Side-chain replacements in a nanobody against an Enterobacter DUF1311 protein

The target, a DUF1311 domain-containing protein from Enterobacter: MKVIYQKIYTIIESRNVPDVAKNFELAQKSWLVSRENWCDVQGFMIGSPMYSVFRMDMNISRVDDLNDLLDQIQN

The starting nanobody (VHH): EVQLVESGGGLVQPGGSLRLSCAASGFTLSDYTMAWFRQAPGKEREFVAESYDEDRTHYGASVVGRFTMSRDDSKNTVYLQMNSLRAEDTAVYYCAAVDQWDDGFNDGYWGQGTLVTVSS

Co-folded model of the target and the binder:
């Protein structure tokens, strides 16, 4: 996840768009909060404290989204 | 250099209380999920508690309601308050840290452990 994020951030930074770079950083920070809140809901409602599995599933989906964005901005 | 140093282990009677500390150095605690694990002789390492941040804490089923984990990011320290201790709580207790982006502790940092013995 971090490697893909840094590649995207480097491209945004190279285009001298500081407001977009701030929004990208905030978007990722907010996503991490959302990941944790969703894992809490799953853990309490399902009764399964398998938080590392829940995080892994969400991380895989986020990596796909970040790769899609990277593909769009490299072209 | 990253280090995690546990302290506060010792001998305690059943029903007693003990407070463990884990001092972190070489990284900023606020970027890390912190956890406590324990390993009893002849058993696999068991999840005890984790703290993603000051607001989000989770407990293993065997300790919920008896143990309280807290963190003080300004002191780079986490704590485990253990109440109503039982013989089954006898183990080496480990502090662990992993980046908040990650999903588990396998690639994280680990302390050397502190021994807790619960015996009459």
């Amino acid at each position: 996840m971090k490697v893909i994020y840094q590649k995207i951030y480097t491209i945004i930074e190279s285009r001298n768009v500081p407001d977009v770079a701030k929004n990208f950083e905030l978007a990722q920070k907010s996503w991490l909060v959302s990941r944790e809140n969703w894992c809490d809901v799953q853990g309490f409602m399902i009764g399964s404290p398998m938080y590392s599995v829940f995080r892994m599933d969400m991380n895989i989906s986020r990596v796909d989204d970040l790769n899609d964005l990277l593909d769009q901005i490299q072209n | 250099e990253v280090q995690l140093v546990e302290s506060g282990g010792g001998l305690v009677q059943p029903g007693g209380s003990l407070r463990l500390s884990c001092a972190a150095s070489g990284f900023t605690l606020s970027d890390y999920t912190m956890a406590w694990f324990r390993q009893a002789p002849g058993k696999e390492r068991e999840f005890v508690a984790e703290s993603y941040d000051e607001d989000r804490t989770h407990y293993g089923a065997s300790v919920v309601g008896r143990f309280t984990m807290s963190r003080d990011d300004s002191k780079n320290t986490v704590y485990l308050q253990m109440n109503s201790l039982r013989a089954e709580d006898t183990a080496v207790y480990y502090c662990a840290a992993v980046d908040q982006w990650d999903d588990g502790f396998n690639d994280g940092y680990w302390g050397q452990g502190t021994l807790v013995t619960v015996s009459s």

The site is mostly helical. Target Met1, Lys2, Tyr5, Gln28 and Leu32 surround the binder's CDR3 residue Trp101, while binder CDR2 faces target Glu36, Asn37, Asp40, Tyr51 and Arg55. Numbering runs sequentially along each chain rather than by an antibody scheme. All structures and outcomes here come from a structure prediction model, so real binding may differ.

Problem. How does the starting design respond to H58I, D99E, W101D and D102Q?

Solution. The mutant is far less likely to bind, by the model, and cannot be placed reliably. Binder Trp101 had rested against target Met1, Lys2, Tyr5, Gln28 and Leu32, and a small, charged aspartate probably suits that surface poorly. Isoleucine also cannot make binder His58's hydrogen bond to target Asp40. The starting design stays.

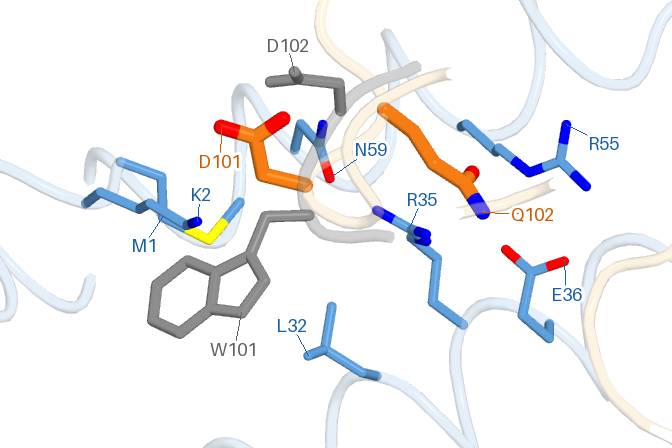
W101D and D102Q overlaid on the earlier pose, with old side chains gray, new ones orange and target residues, including Lys2, Leu32 and Arg35, blue. These views use one predicted model apiece and draw its polar contacts as dashes; only those that persist from model to model count as bonds in the text.

Problem. What do Y52Q in CDR2 and D99L in CDR3 do?

Solution. The model finds binding much less likely and settles on no dependable pose. Leucine cannot keep binder Asp99's salt bridge to target Lys2, and glutamine removes the ring that lay against target Glu36. Either loss could be responsible.

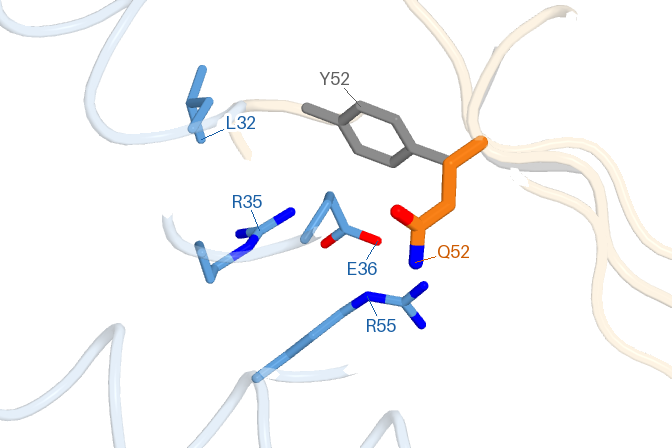
Y52Q laid onto the earlier pose near target Leu32, Arg35 and Glu36.

Problem. How does the CDR3 pair D99Q and D103I fare?

Solution. Predicted binding becomes far less likely, with no trustworthy placement. Glutamine is polar but lacks the charge that paired with target Lys2. Isoleucine puts a branched side chain where binder Asp103 met target Arg55 and Met56, and its share of the loss is unclear.

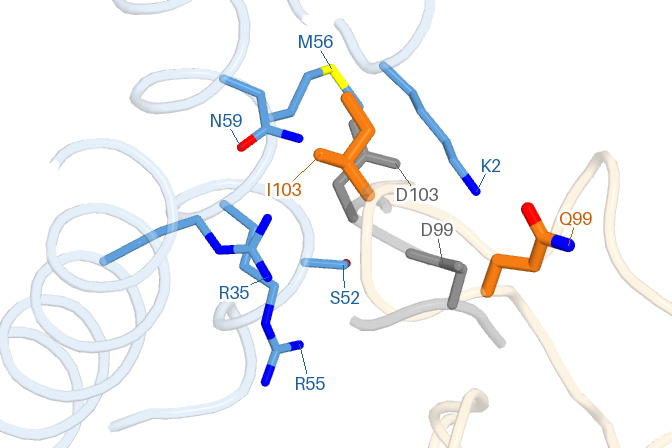
D103I and D99Q with target Lys2, Arg55 and Met56.

Problem. What happens with H58K and D103A?

Solution. This mutant is more likely to bind, by the model. Binder His58 hydrogen-bonded to target Asp40 and touched Tyr51. The longer, positive lysine forms a salt bridge and a backbone hydrogen bond with target Glu36 and lies along Cys39, Asp40 and Tyr51, though near the like-charged Arg55. Binder Ala103 keeps contact with target Arg55 and Met56 and adds a backbone hydrogen bond to Arg55. Binder Phe47 also reaches target Tyr51. Both replacements may contribute, and both enter the best design so far.

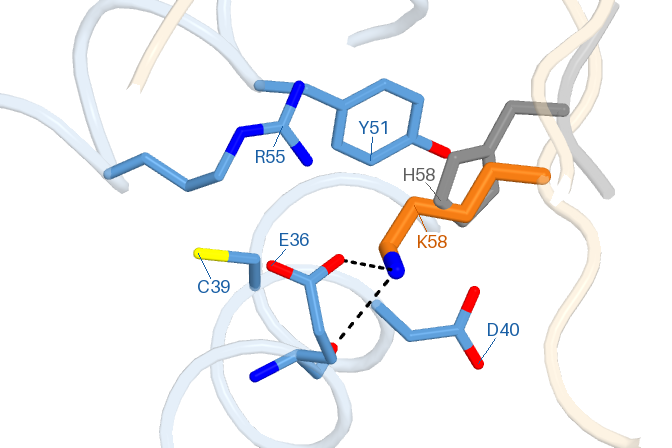
H58K among target Glu36, Cys39, Asp40, Tyr51 and Arg55.

Problem. What follows from Q100Y and D102E in CDR3?

Solution. By the model, the mutant is less likely to bind. Binder Tyr100 keeps the backbone hydrogen bond to target Arg35 and adds contact with Leu32 and Glu36. Binder Glu102, like the aspartate before it, only grazes the target. These contacts do not explain the decline, and the pair is dropped.

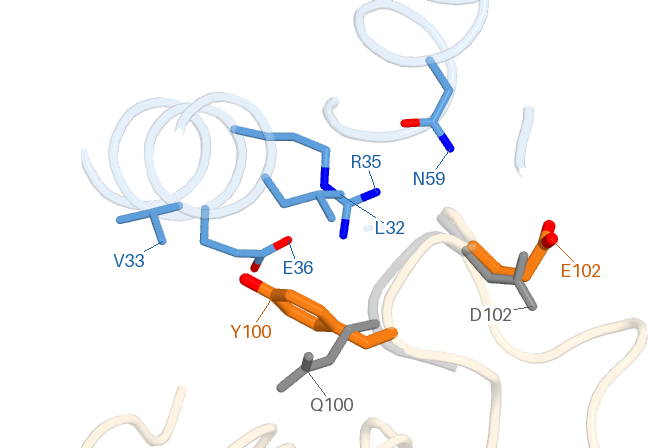
Q100Y and D102E near target Leu32, Arg35, Glu36 and Asn59.

Problem. How does CDR3 take D99F, Q100M, W101H and G104Y together?

Solution. The modelled chance of binding falls sharply, and the pose becomes uncertain. Phenylalanine cannot form the salt bridge to target Lys2, and histidine offers a smaller, more polar ring to the surface around target Tyr5 and Leu32. No replacement can be blamed alone.

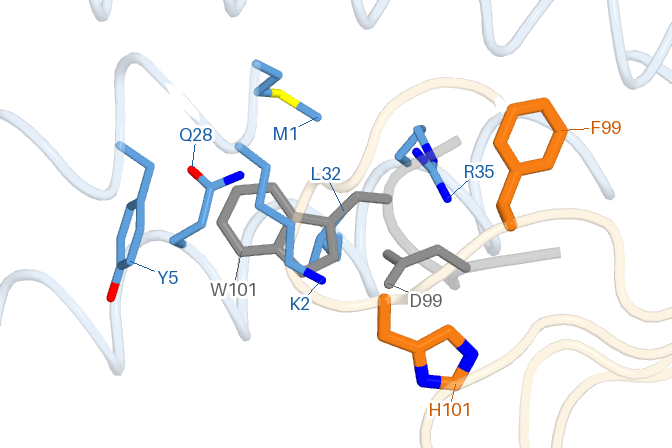
W101H and D99F laid onto the earlier pose beside target Lys2, Tyr5 and Leu32.

Problem. What is the effect of W101I with D102W?

Solution. The mutant is much less likely to bind, according to the model, which finds no convincing arrangement. Isoleucine is hydrophobic but lacks the flat face that binder Trp101 presented to the target. Alternatively, tryptophan may be too bulky at binder position 102, close to target Arg35 and Asn59.

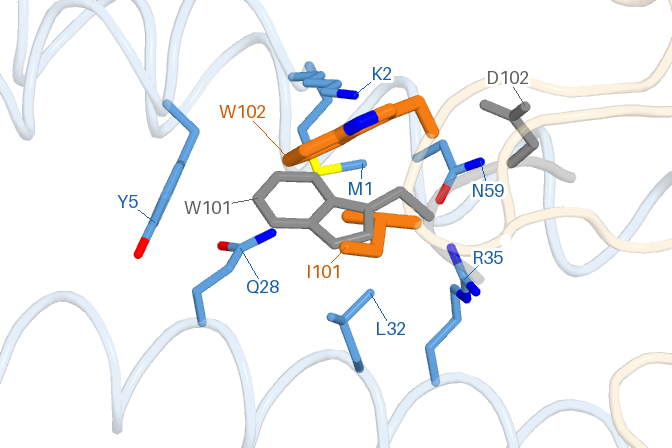
W101I and D102W with target Tyr5, Leu32, Arg35 and Asn59.

Problem. What do R56W and Y59L do in CDR2?

Solution. They leave the design far less likely to bind in the model, without a reliable pose. Binder Arg56 touched target Val33 and hydrogen-bonded to Asn37, a reach that rigid tryptophan may not match. Binder Tyr59 only brushed target Tyr51, though it could help support its own loop.

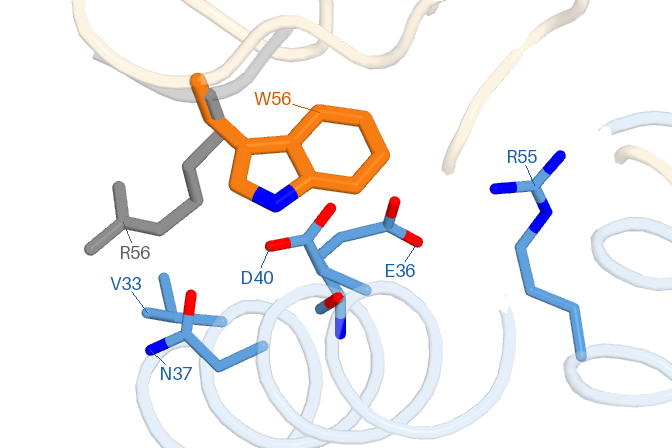
R56W laid onto the earlier pose near target Val33, Glu36 and Asn37.

Problem. How does a mutant with Y52M, T57N, D99T and A103G compare?

Solution. Binding is predicted to be much less likely, and no pose is credible. The binder gives up the ring against target Glu36, the acid paired with Lys2 and the methyl group beside Arg55 and Met56. Glycine may also loosen CDR3. The best design so far stands.

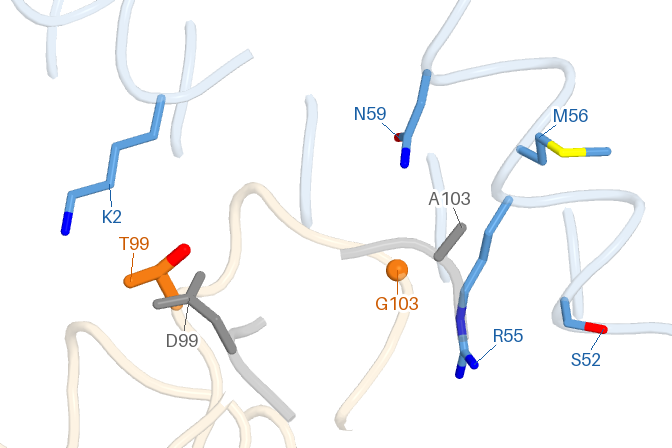
A103G and D99T with target Lys2, Arg55 and Met56.

Problem. What comes of K58H, W101F, A103D and F105Y?

Solution. The model rates this mutant less likely to bind. Restoring binder His58 and Asp103 removes the salt bridge to target Glu36 and the backbone hydrogen bond to Arg55, plausibly undoing the earlier gain. Binder Phe101 keeps all of the tryptophan's partners, while Tyr105 has no stable contact. The set is discarded.

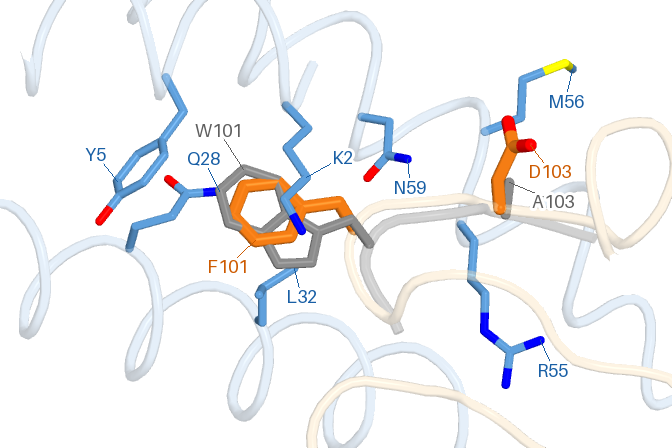
W101F and A103D with target Tyr5, Leu32, Arg55 and Met56.

Problem. Where do T57S, Y59R, D99E and A103I lead?

Solution. The result is less likely to bind, by the model. Binder Glu99 retains the salt bridge to target Lys2, and binder Ile103 retains alanine's contacts. Binder positions 57 and 59 contribute little contact before or after. Binder Phe47 loses target Tyr51 while binder Tyr52 gains target Leu32, so the contacts give no clear cause.

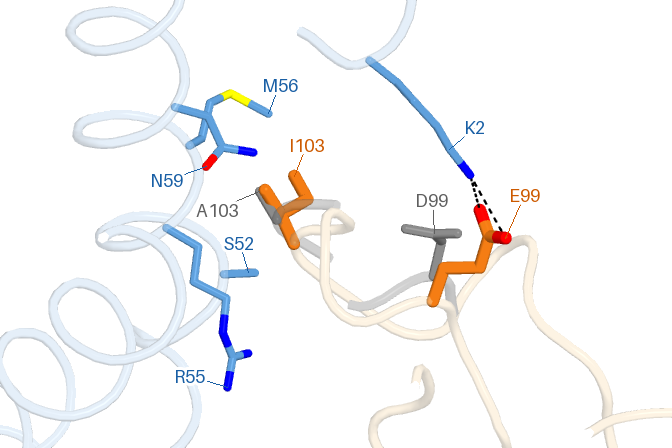
A103I and D99E near target Lys2, Arg55 and Met56.

Problem. How do R56K and K58T fare in CDR2?

Solution. The predicted likelihood of binding drops steeply, and the model cannot position the nanobody with confidence. Short, neutral threonine cannot replace binder Lys58's salt bridge to target Glu36. Lysine at binder position 56 keeps the charge but may miss arginine's hydrogen bond to target Asn37.

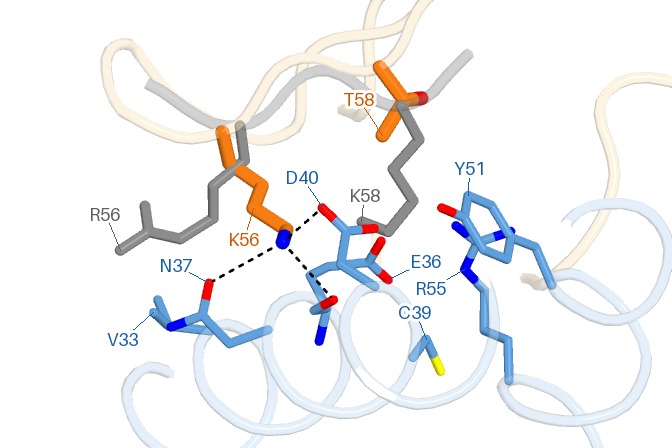
K58T and R56K with target Glu36, Asn37, Asp40 and Tyr51.

Problem. What results from E50D, Y52F, V98A and Q100K?

Solution. The model makes this mutant more likely to bind. Binder Asp50 keeps the salt bridge to target Arg55 and remains near the like-charged Glu36. Binder Phe52 adds target Leu32 to its contact with Glu36, a hydrophobic pairing that may help. Binder Lys100 holds the same backbone hydrogen bond to target Arg35, and binder Ala98 has no lasting contact. Binder Lys58 trades contact with target Cys39 for Glu36, and binder Ala103 loses its hydrogen bond. The credit cannot be divided, and all four replacements are carried forward.

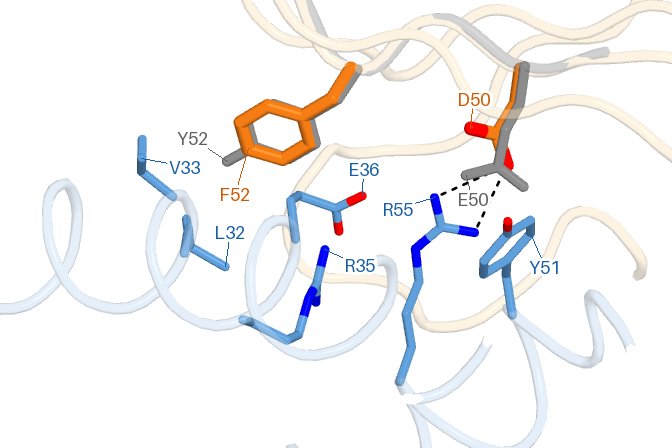
Y52F and E50D beside target Leu32, Glu36 and Arg55.

Problem. What about K58R with G104M?

Solution. This mutant is far less likely to bind, by the model. Binder Lys58 now forms salt bridges with both target Glu36 and Asp40, whereas arginine keeps only Asp40. Binder Met104 merely skims the target, and binder Trp101 loses target Leu32 and its backbone hydrogen bond to Asn59. Positive charge alone may be insufficient at binder position 58, or replacing glycine may distort CDR3.

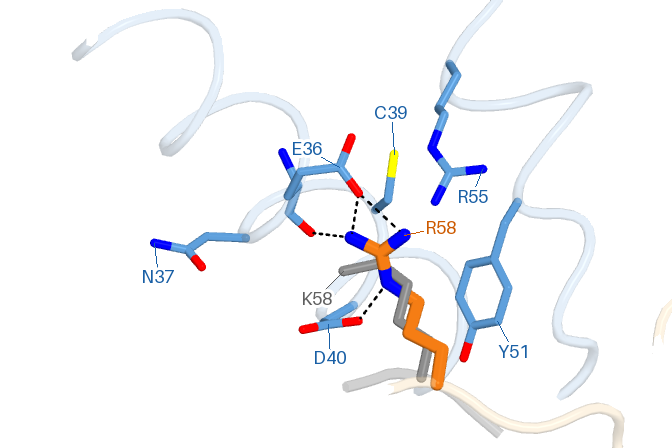
K58R among target Glu36, Asp40, Tyr51 and Arg55.

Problem. What do F52N and Y59R bring?

Solution. In the model, binding becomes much less likely. Binder Asn52 still meets target Glu36 but not Leu32, suggesting that a small polar group covers this patch poorly. Binder Arg59 remains peripheral. Contacts of binder Arg56 with target Val33 and binder Ala61 with target Pro49 also disappear.

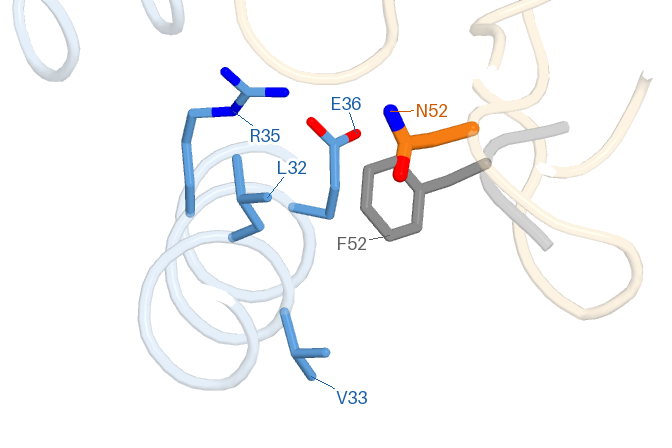
F52N near target Leu32, Val33 and Glu36.

Problem. How does the design respond to K58H and G104D?

Solution. It is far less likely to bind, as the model judges it. Binder His58 keeps lysine's nearest neighbours and hydrogen-bonds to target Arg55, but loses the salt bridges to Glu36 and Asp40. Binder Asp104 makes no steady contact, and adjacent Ala103 leaves target Arg55 and Met56. Both lost charge and a disturbed CDR3 are plausible causes.

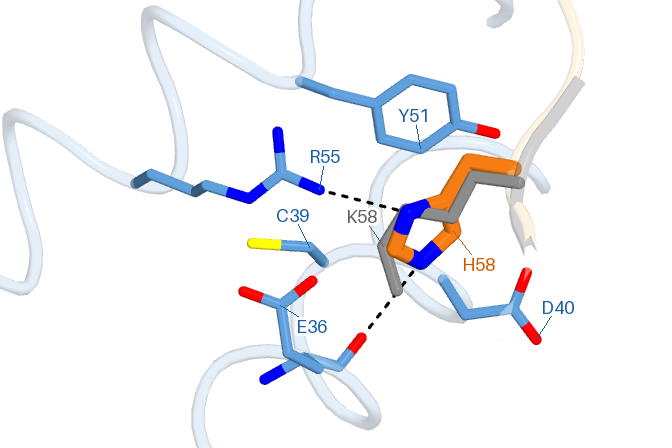
K58H with target Glu36, Asp40, Tyr51 and Arg55.

Problem. What is the outcome of D50K, D99L, G104A and F105Y?

Solution. The model considers binding far less likely and offers no secure pose. Lysine at binder position 50 could suit target Glu36, but it sets a positive charge against Arg55, its former salt-bridge partner. Leucine also removes the acid facing target Lys2. Either could contribute, as could the other replacements.

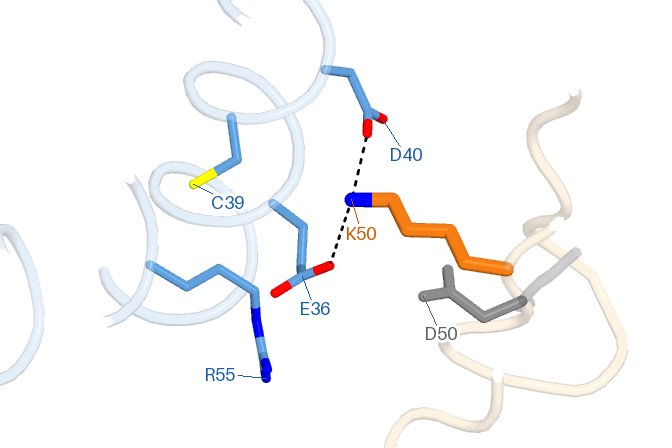
D50K near target Glu36, Asp40 and Arg55.

Problem. What happens with L29F in CDR1 and W101F in CDR3?

Solution. By the model, the mutant is more likely to bind. Binder Phe101 keeps tryptophan's contacts with target Met1, Lys2, Tyr5, Gln28 and Leu32, along with the backbone hydrogen bonds to Arg35 and Asn59. Binder Asp99 now also nestles against target Lys2. The smaller ring may fit well, but it appeared in an earlier losing mutant, and binder Phe29 could act indirectly despite making no stable target contact. Both join the best design so far.

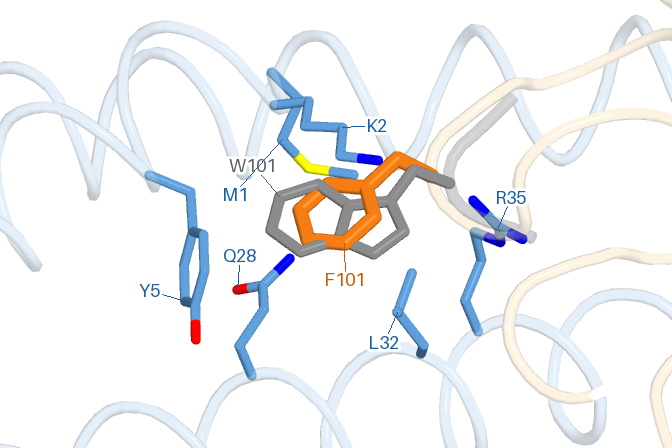
W101F among target Met1, Lys2, Tyr5, Gln28 and Leu32.

Problem. How do K58H, D99Q, D102K and A103L compare?

Solution. The mutant is much less likely to bind, by the model, and its placement is unresolved. It removes the charges that paired with target Glu36, Asp40 and Lys2. It also brings a lysine near target Arg35 and Arg55, where repulsion is possible. None of these replacements is kept.

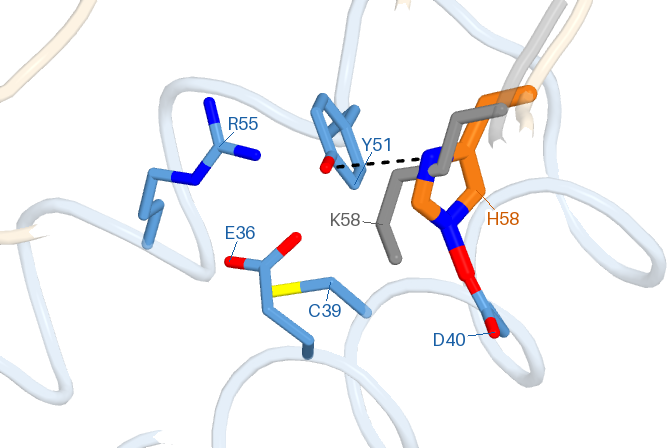
K58H beside target Glu36, Asp40 and Tyr51.

The best design overall carries L29F, E50D, Y52F, H58K, V98A, Q100K, W101F and D103A. By the model, it is far more likely to bind than the start, and its predicted interface is confident.

Its sequence is: EVQLVESGGGLVQPGGSLRLSCAASGFTFSDYTMAWFRQAPGKEREFVADSFDEDRTKYGASVVGRFTMSRDDSKNTVYLQMNSLRAEDTAVYYCAAADKFDAGFNDGYWGQGTLVTVSS

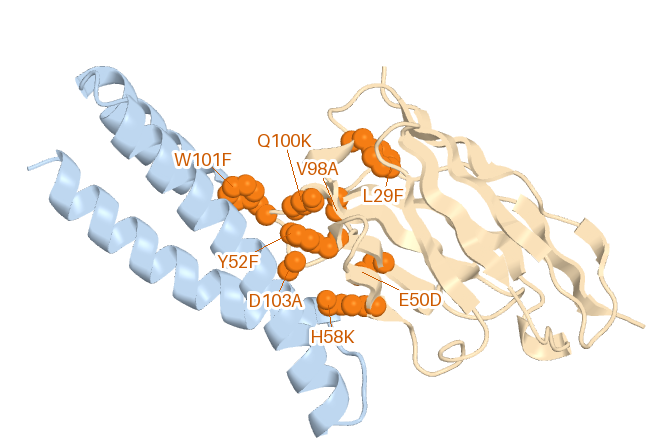
The final complex, with the target pale blue, the binder pale orange and side chains that differ from the start as orange spheres.

Against this target, the predictions favor aromatic contacts flanked by matched charges, though replacements always came in groups and individual preferences are inferred. Binder position 101 suits phenylalanine or tryptophan against the target surface around Tyr5 and Leu32. Binder position 52 suits an aromatic ring, with phenylalanine finally covering target Leu32, Val33 and Glu36. The favored polar pattern is lysine at binder position 58 between target Glu36 and Asp40, aspartate at 99 facing target Lys2, an acid at 50 facing target Arg55, and arginine at 56 reaching target Asn37. Alanine suffices at binder position 103, beside target Arg55 and Met56, while position 100 holds target Arg35 through its backbone.

The predictions argue against neutralizing binder position 99, since every such mutant lacks a reliable pose. They also disfavor mutants that replace Lys58 or Gly104 in the binder, or that give up phenyl or indole rings at its positions 52 and 101.